# Exploring substitutions in a minibinder against antibiotic biosynthesis monooxygenase

The target was an antibiotic biosynthesis monooxygenase, or possibly one domain of it. Its site combined helices bearing charged and hydrophobic side chains with neighboring strands and loops.

Target sequence: MYIVMNELHVSPEKKKMLHQRFGKASTNMANVKGCLEFMFLSNEQDDKKEIVFTKWASKEDYQNWLSSESFAKAHRNSASSEEQKPTANANELHTYELIHHFQGE

Starting binder, 73 residues in two helices: SAEELLDRLLMIVFRLFNAALQAVNDLRRRAAEGGAGARRLRRLARRRQRRAQREFNNFLDFLEREERRLARQ

Folding the sequences together gives this model.
């Protein structure tokens, strides 16, 4: 099993909307092959950090989801020269192989 | 319904955001392996990460506006 954690850095005033919208939208992941769990986590020590946690049956299932219809175009809307702000600590994506798992009741 | 369309759109945009960040991680891993172009790969990774973050934040702003509009109907 494979775990992906996307750490979002969002302003605190958007958290309520983000929690509600992701709570509704995550049901769409039930139709994605190999997606086993979806959780949205709020960091208690930093009110600007949220995590979208996903668990996958395999790394391949996650990679297939990333590439499904994904890419044609990234386009930058002139961001190249607008580099005025250093945002070096933006969102982080971390991926893990699940080594041990216990599920309680 | 409009709510369902926004939910689907959010998951599409979130998938694209994950893919962009995965590509950034791949660039950073290649830069860490060393060799010619490592500095260029790190610069590209930083630029793509900032763009991905900005685009995702812009989308969140759009969602917030649409939720307000729908709540008034």
């Amino acid at each position: 099993m494979y775990i992906v954690m996307n750490e979002l850095h969002v302003s605190p005033e958007k958290k309520k909307m983000l929690h509600q919208r992701f709570g509704k939208a995550s049901t769409n992941m039930a139709n994605v092959k190999g997606c086993l769990e979806f959780m949205f986590l709020s960091n208690e020590q930093d009110d600007k950090k949220e995590i979208v946690f996903t668990k996958w049956a395999s790394k391949e299932d996650y990679q297939n989801w990333l590439s499904s219809e994904s890419f044609a175009k990234a386009h930058r809307n002139s961001a190249s020269s607008e580099e005025q702000k250093p945002t070096a600590n933006a969102n982080e994506l971390h991926t893990y192989e699940l080594i041990h798992h216990f599920q309680g009741e | 319904s409009a709510e369902e369309l926004l939910d689907r759109l959010l998951m599409i945009v979130f998938r694209l955001f994950n893919a962009a960040l995965q590509a950034v991680n791949d660039l950073r891993r290649r830069a860490a392996e060393g060799g010619a172009g490592a500095r260029r790969l790190r610069r590209l990774a930083r630029r793509r990460q900032r763009r991905a973050q900005r685009e995702f934040n812009n989308f969140l702003d759009f969602l917030e506006r649409e939720e307000r509009r729908l709540a008034r109907q």

The binder's first helix lay against target R21, F22, W65 and L93, while its second reached target K14, M17 and N91. All structures and outcomes here were computed, and none was measured in an assay.

Each variant was made from the template, the best design at that point, and compared with it. Substitutions and numbered positions always refer to the binder.

## F to H at position 14, R to S at 15, R to D at 51

These substitutions weakened predicted binding, so the starting design remained the template. Binder H14 kept the old phenylalanine's contacts with target F22, V52 and W65 but lost N6. Binder S15 traded target L66 for E69, and D51 removed a like-charge pairing with target R76. A polar histidine may have suited its hydrophobic surroundings poorly, though its effect was not isolated.

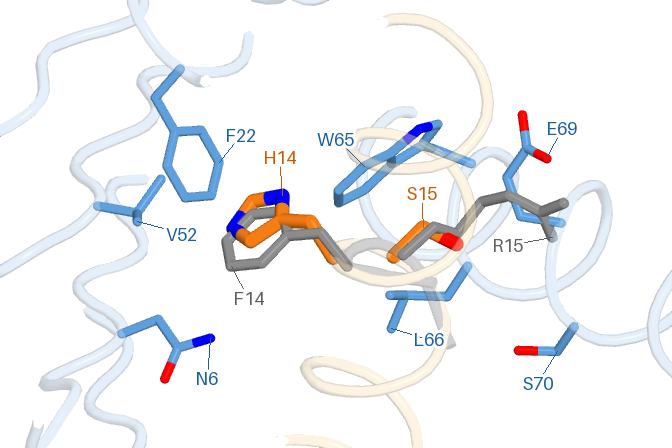
F to H at position 14 and R to S at 15 near target N6, F22 and W65, with old side chains gray, new ones orange and target residues blue. Throughout, dashed lines are the polar contacts of just the one model drawn; the description keeps to bonds found in a majority of the models.

## L to F at position 10, R to K at 15

Against the template, this variant was predicted to be equivalent and was not kept. Binder F10 reached target L18 instead of A25, still touching R21 and F22. Binder K15 preserved the positive charge and the contacts with target W65 and L66, adding a hydrogen bond to S68.

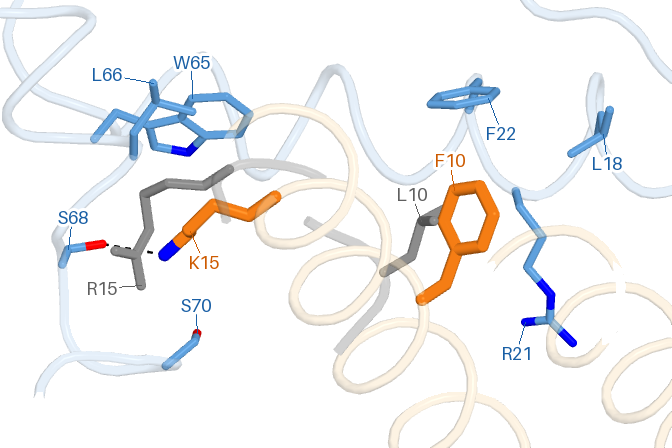
R to K at position 15 and L to F at 10, with target L18, F22, W65 and S68.

## L to Y at position 10, Q to Y at 22

In the predictions, this pair appeared neutral, and the template stood. Binder Y22 extended glutamine's contacts to target Y62, Q63 and T95, hydrogen-bonding to Q63, while position 10 lost target R21. Covering more surface brought no evident benefit.

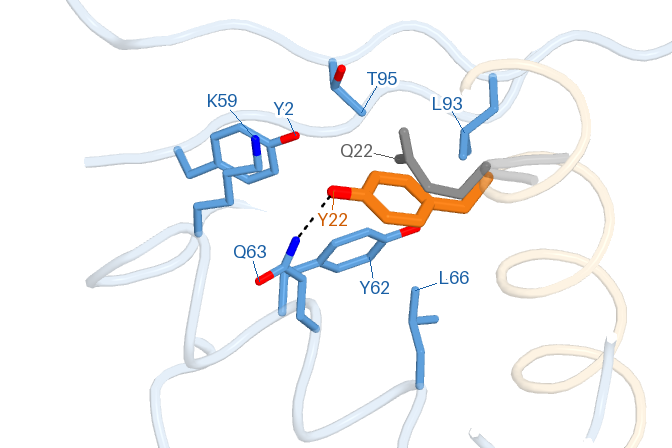
Q to Y at position 22, with target Y62, Q63, L66 and L93.

## D to Q at position 7, M to Y at 11, L to V at 60

These changes left predicted binding as it was and were set aside. Position 7 exchanged its salt bridge with target R21 for hydrogen bonds to T27 and the K24 backbone. Binder Y11 shifted from target F22, A25 and F38 toward N28, V32 and W65. Binder V60 kept leucine's partners.

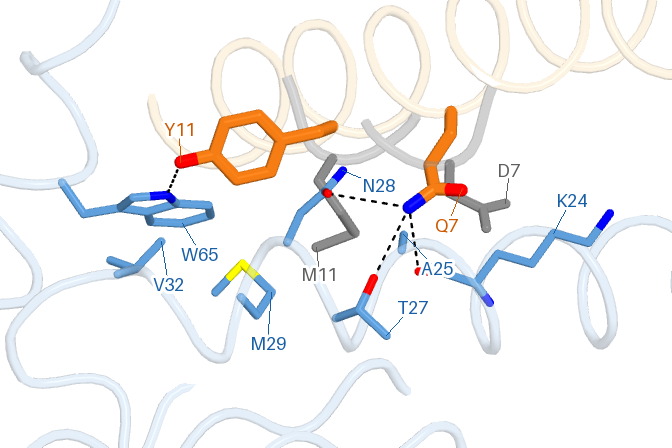
M to Y at position 11 and D to Q at 7, with target K24, T27, M29 and W65.

## D to V at position 7, M to L at 11, L to W at 60

Compared with the template, this variant was predicted to be weaker and was dropped. Uncharged binder V7 could not keep the salt bridge to target R21, and binder L11 lost target F22 and F38. The bulky W60 left target K14 for M17 and F22. Removing a polar interaction at position 7 without replacing it may have contributed.

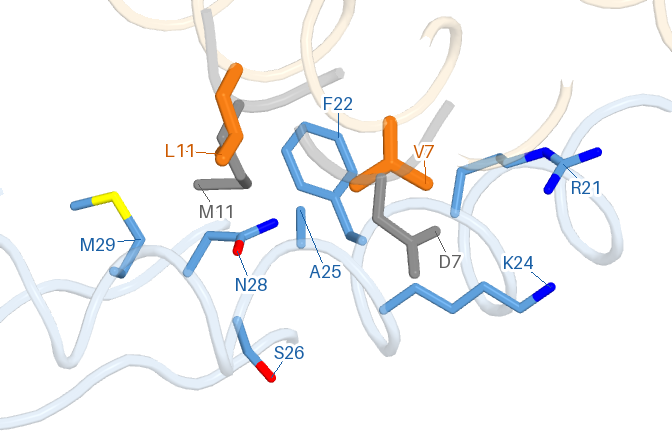
M to L at position 11 and D to V at 7, with target R21, A25 and M29.

## Q to L at position 22, R to E at 51

As modelled, the pair appeared neutral and was not adopted. Binder L22 retained target L93 but lost L66. Binder E51 ended the like-charge pairing with target R76 without finding a steady partner, suggesting that this repulsion had cost little.

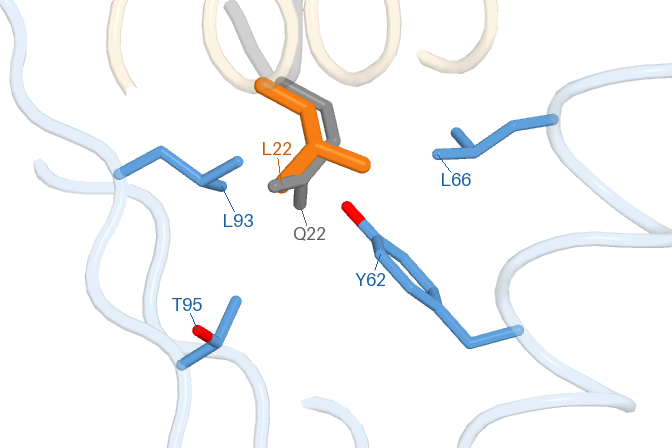
Q to L at position 22, with target L66 and L93.

## N to Y at position 18, L to M at 21, N to M at 25

These substitutions greatly weakened predicted binding and were discarded. In the template, binder N18 touched target W65, while binder L21 and N25 met target L93 through packing and a backbone hydrogen bond, respectively. The variant could not be placed reliably, so its contacts were unknown. Tyrosine may have crowded the site, and methionine's side chain could not reproduce asparagine's hydrogen bonding.

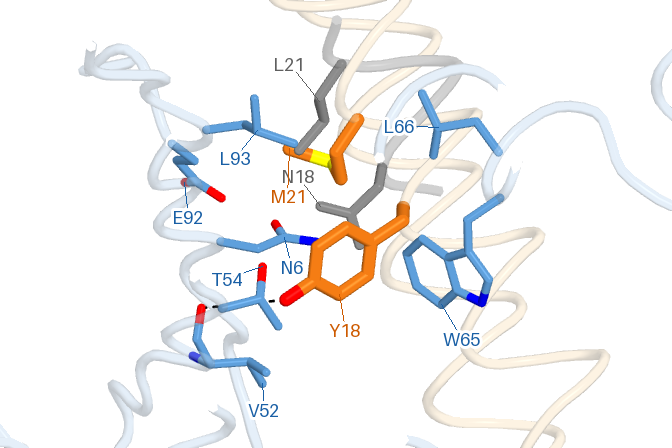
N to Y at position 18 and L to M at 21, with target N6, W65 and L93.

## L to F at position 10, L to N at 16, F to D at 17

Relative to the template, which stayed, predicted binding was far weaker. No dependable bound arrangement emerged. Binder L16 had rested against target F71, and binder F17 against target N6, L8 and N91. Since F10 had been tolerated earlier, the polar replacements were likelier causes, particularly aspartate, whose charge is costly to bury.

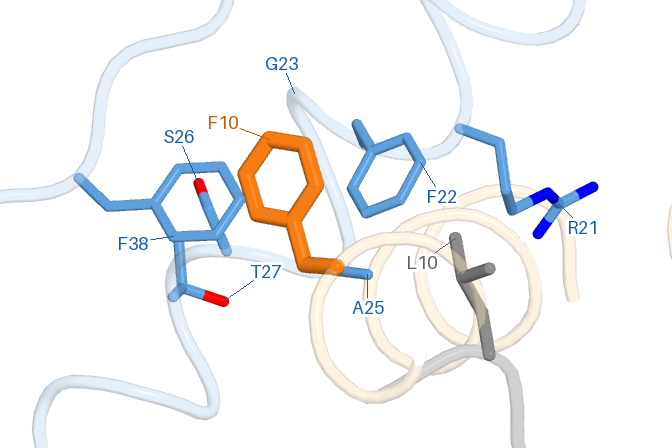
L to F at position 10, with the variant laid onto the template's pose near target R21, F22 and A25.

## R to T at position 47, E to N at 55, D to K at 61

By computation, this set appeared neutral, leaving the template unchanged. Positions 47 and 55 had little or no contact before or after. Binder K61 lost aspartate's salt bridge with target K14, which suggested that this pairing was dispensable.

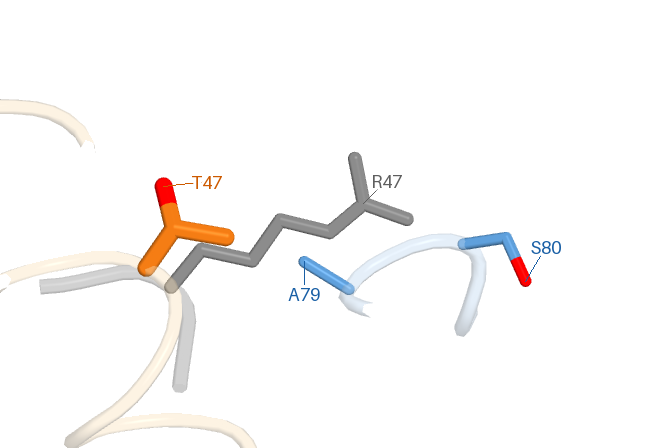
R to T at position 47, with target A79 and S80.

## I to E at position 12, Q to N at 53, F to W at 62

Together these strengthened predicted binding, and the variant became the template. Binder E12 reached target S70 and A72, where isoleucine had no steady partner. The shorter amide of binder N53 gave up packing against target A90 but hydrogen-bonded to the loop backbone at N89 and N91. Position 62 stayed out of steady contact, while binder L9 and R15 gained interactions. Either newly formed patch could have helped.

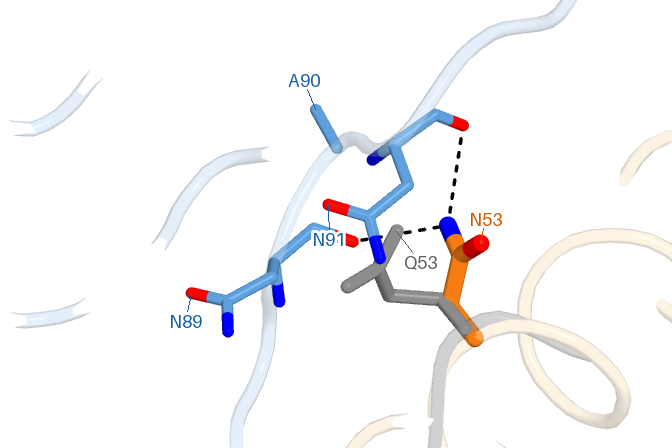
Q to N at position 53, with the old binder laid onto the new pose beside target N89, A90 and N91.

## F to W at position 17, N to H at 57

Against the new template, this variant was predicted to be weaker and was rejected. Binder W17 kept phenylalanine's partners, target N6, L8 and N91. Binder H57 turned a glancing contact with target N91 into a hydrogen bond, but binder N53 lost its bond to the target N89 backbone. The larger side chains may have disturbed the fit along this loop.

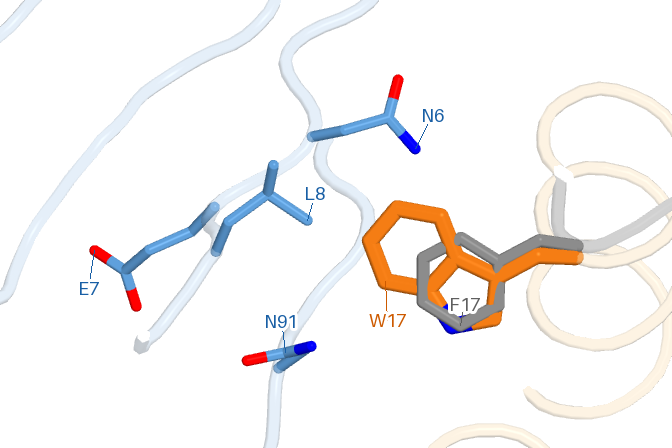
F to W at position 17, with target N6, L8 and N91.

## L to Q at position 6, F to W at 17, R to F at 54

In the model, these appeared neutral and were not retained. Binder Q6 replaced packing against target R21 with a hydrogen bond, and binder F54 gained contact with target E82. Binder W17 again kept its partners, and N53 again lost its bond to target N89. That loss alone therefore seemed insufficient to explain the preceding result, unless the other changes compensated here.

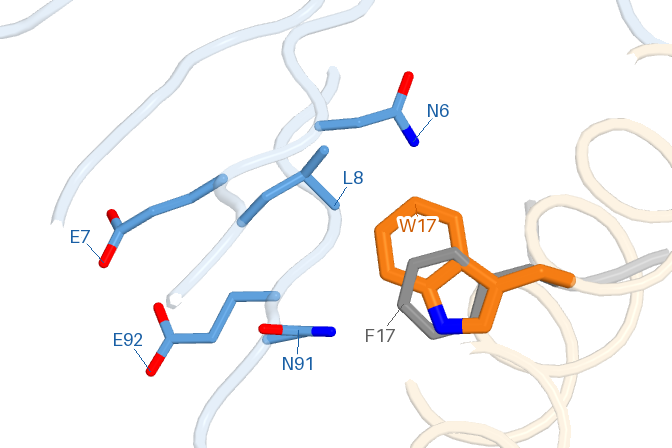
F to W at position 17, with target N6, L8, N91 and E92.

## D to Q at position 7, F to W at 56

This pair strengthened predicted binding and was carried into the template. Binder Q7 replaced the salt bridge with hydrogen bonds to target N28 and to both the side chain and backbone of R21. Binder W56 only grazed target L8, F22 and N91, whereas phenylalanine had packed against L8. Glutamine's reach and ability to donate and accept hydrogen bonds offered a plausible explanation, but Q7 had also appeared in a neutral variant, so context or W56 may have mattered.

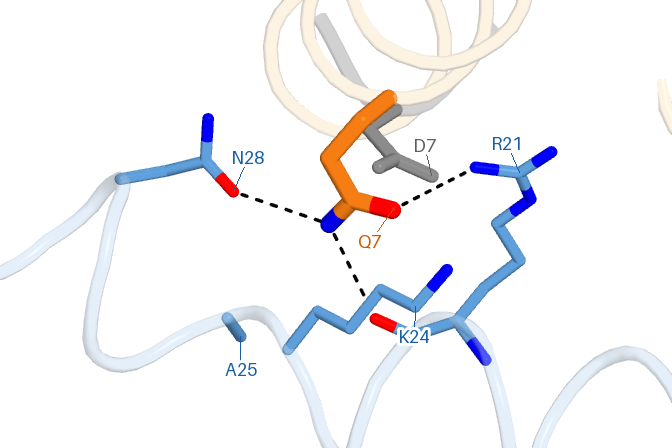
D to Q at position 7, with target R21, K24 and N28.

## E to D at position 3, L to F at 10, R to S at 15

Compared with the template, this variant was predicted to be stronger and replaced it. Binder D3 kept the salt bridge to target R21 and added one to K24, while binder F10 added hydrophobic contact with target L18. Binder S15 exchanged arginine's hydrogen bonds for one to the target W65 backbone. Both F10 and S15 had occurred in weaker variants, so the gain could be assigned only to the combination.

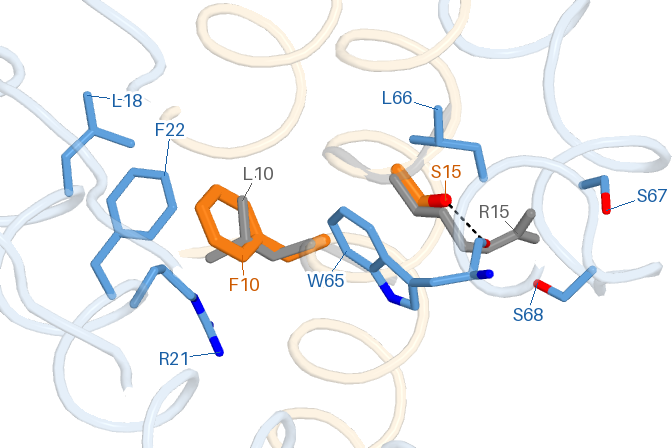
R to S at position 15 and L to F at 10, with target L18, R21, F22 and W65.

## Q to D at position 7, L to N at 16, E to I at 64

In the predictions, these appeared to compromise binding, and the template was kept. Binder D7 formed salt bridges with target R21 and K24 but lost glutamine's hydrogen bonds. Binder N16 merely brushed the target where leucine had packed against A72 and K73, and binder I64 lost a salt bridge to target K14. Any of these losses could have outweighed the new charge pairs.

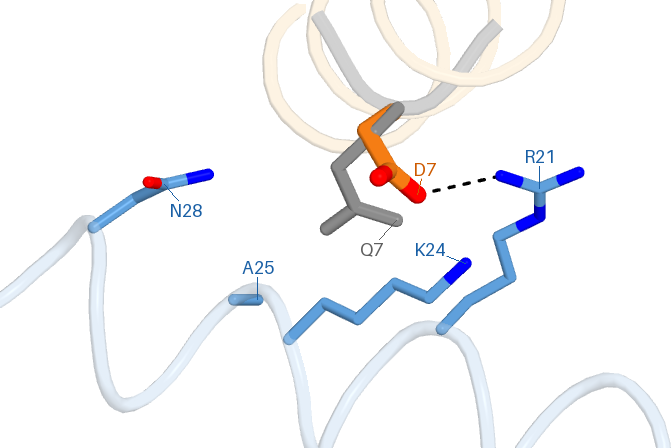
Q to D at position 7, with target R21, K24 and N28.

## E to D at position 12, S to N at 15, E to D at 67

These substitutions left predicted binding about the same and were not kept. The shorter binder D12 retained target S70 but lost F71 and A72. Binder N15 kept serine's contacts and added a hydrogen bond to target K73, perhaps compensating. Binder D67 held its salt bridge to target R21 but lost M17.

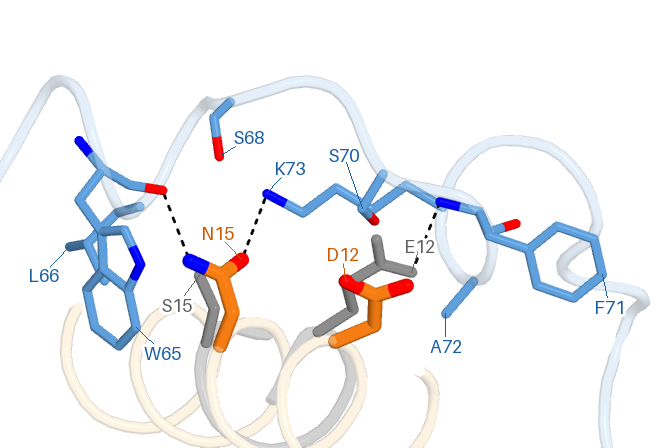
E to D at position 12 and S to N at 15, with target W65, S70 and K73.

## E to I at position 12, L to I at 16, L to V at 41

Against the template, which remained, this variant was predicted to be equivalent. Both isoleucines only skimmed the target, giving up close contacts along S70 to K73, and position 41 had no steady partner. The contacts did not explain why these losses were tolerated, but the result cast doubt on binder E12 as the source of the earlier gain.

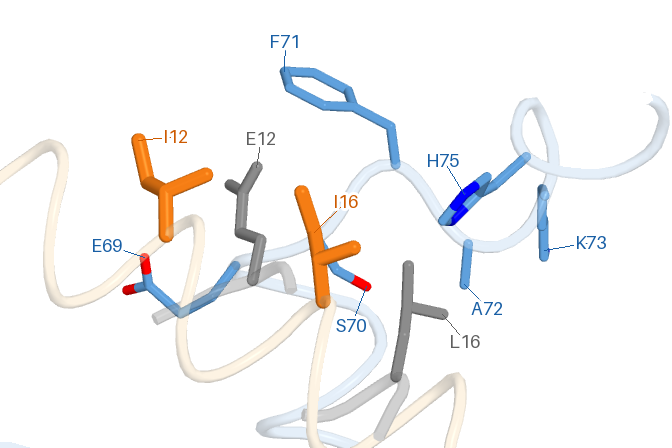
E to I at position 12 and L to I at 16, with target E69, S70, F71 and A72.

## The resulting design and the target's preferences

The best design carried E to D at position 3, D to Q at 7, L to F at 10, I to E at 12, R to S at 15, Q to N at 53, F to W at 56 and F to W at 62. Its predicted binding was far stronger than the starting design's, with a confidently modelled interface.

Final sequence: SADELLQRLFMEVFSLFNAALQAVNDLRRRAAEGGAGARRLRRLARRRQRRANREWNNFLDWLEREERRLARQ

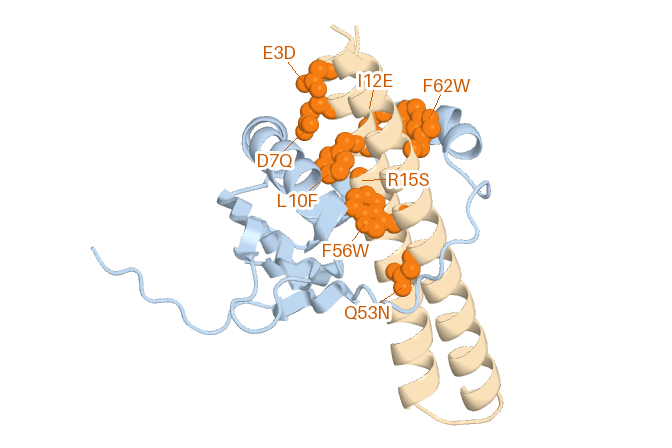
The whole final complex, with the target pale blue, the binder pale orange and side chains that differ from the start as orange spheres.

The predictions favored a hydrophobic center on the binder's first helix: F10 and F14 against target F22, M11 near target M29, and F17 and L21 by target N91 and L93. Around it, they favored hydrogen-bonding side chains: Q7 by target R21 and N28, serine or asparagine at position 15 by target W65, and asparagines at 18, 25 and 53 by target N6, L93 and N91. Acidic residues at positions 3, 64 and 67 complemented target K14, R21 and K24. Positions 12, 22 and 61 appeared more forgiving.

The predictions most disfavored the set that put polar residues at positions 16 and 17 and the set that placed tyrosine at 18 with methionines at 21 and 25. Histidine at 14 or 57 and hydrophobic replacements at 7 or 64 also accompanied weaker predicted binding. Because substitutions always came in groups, each of these single-position preferences remained an inference.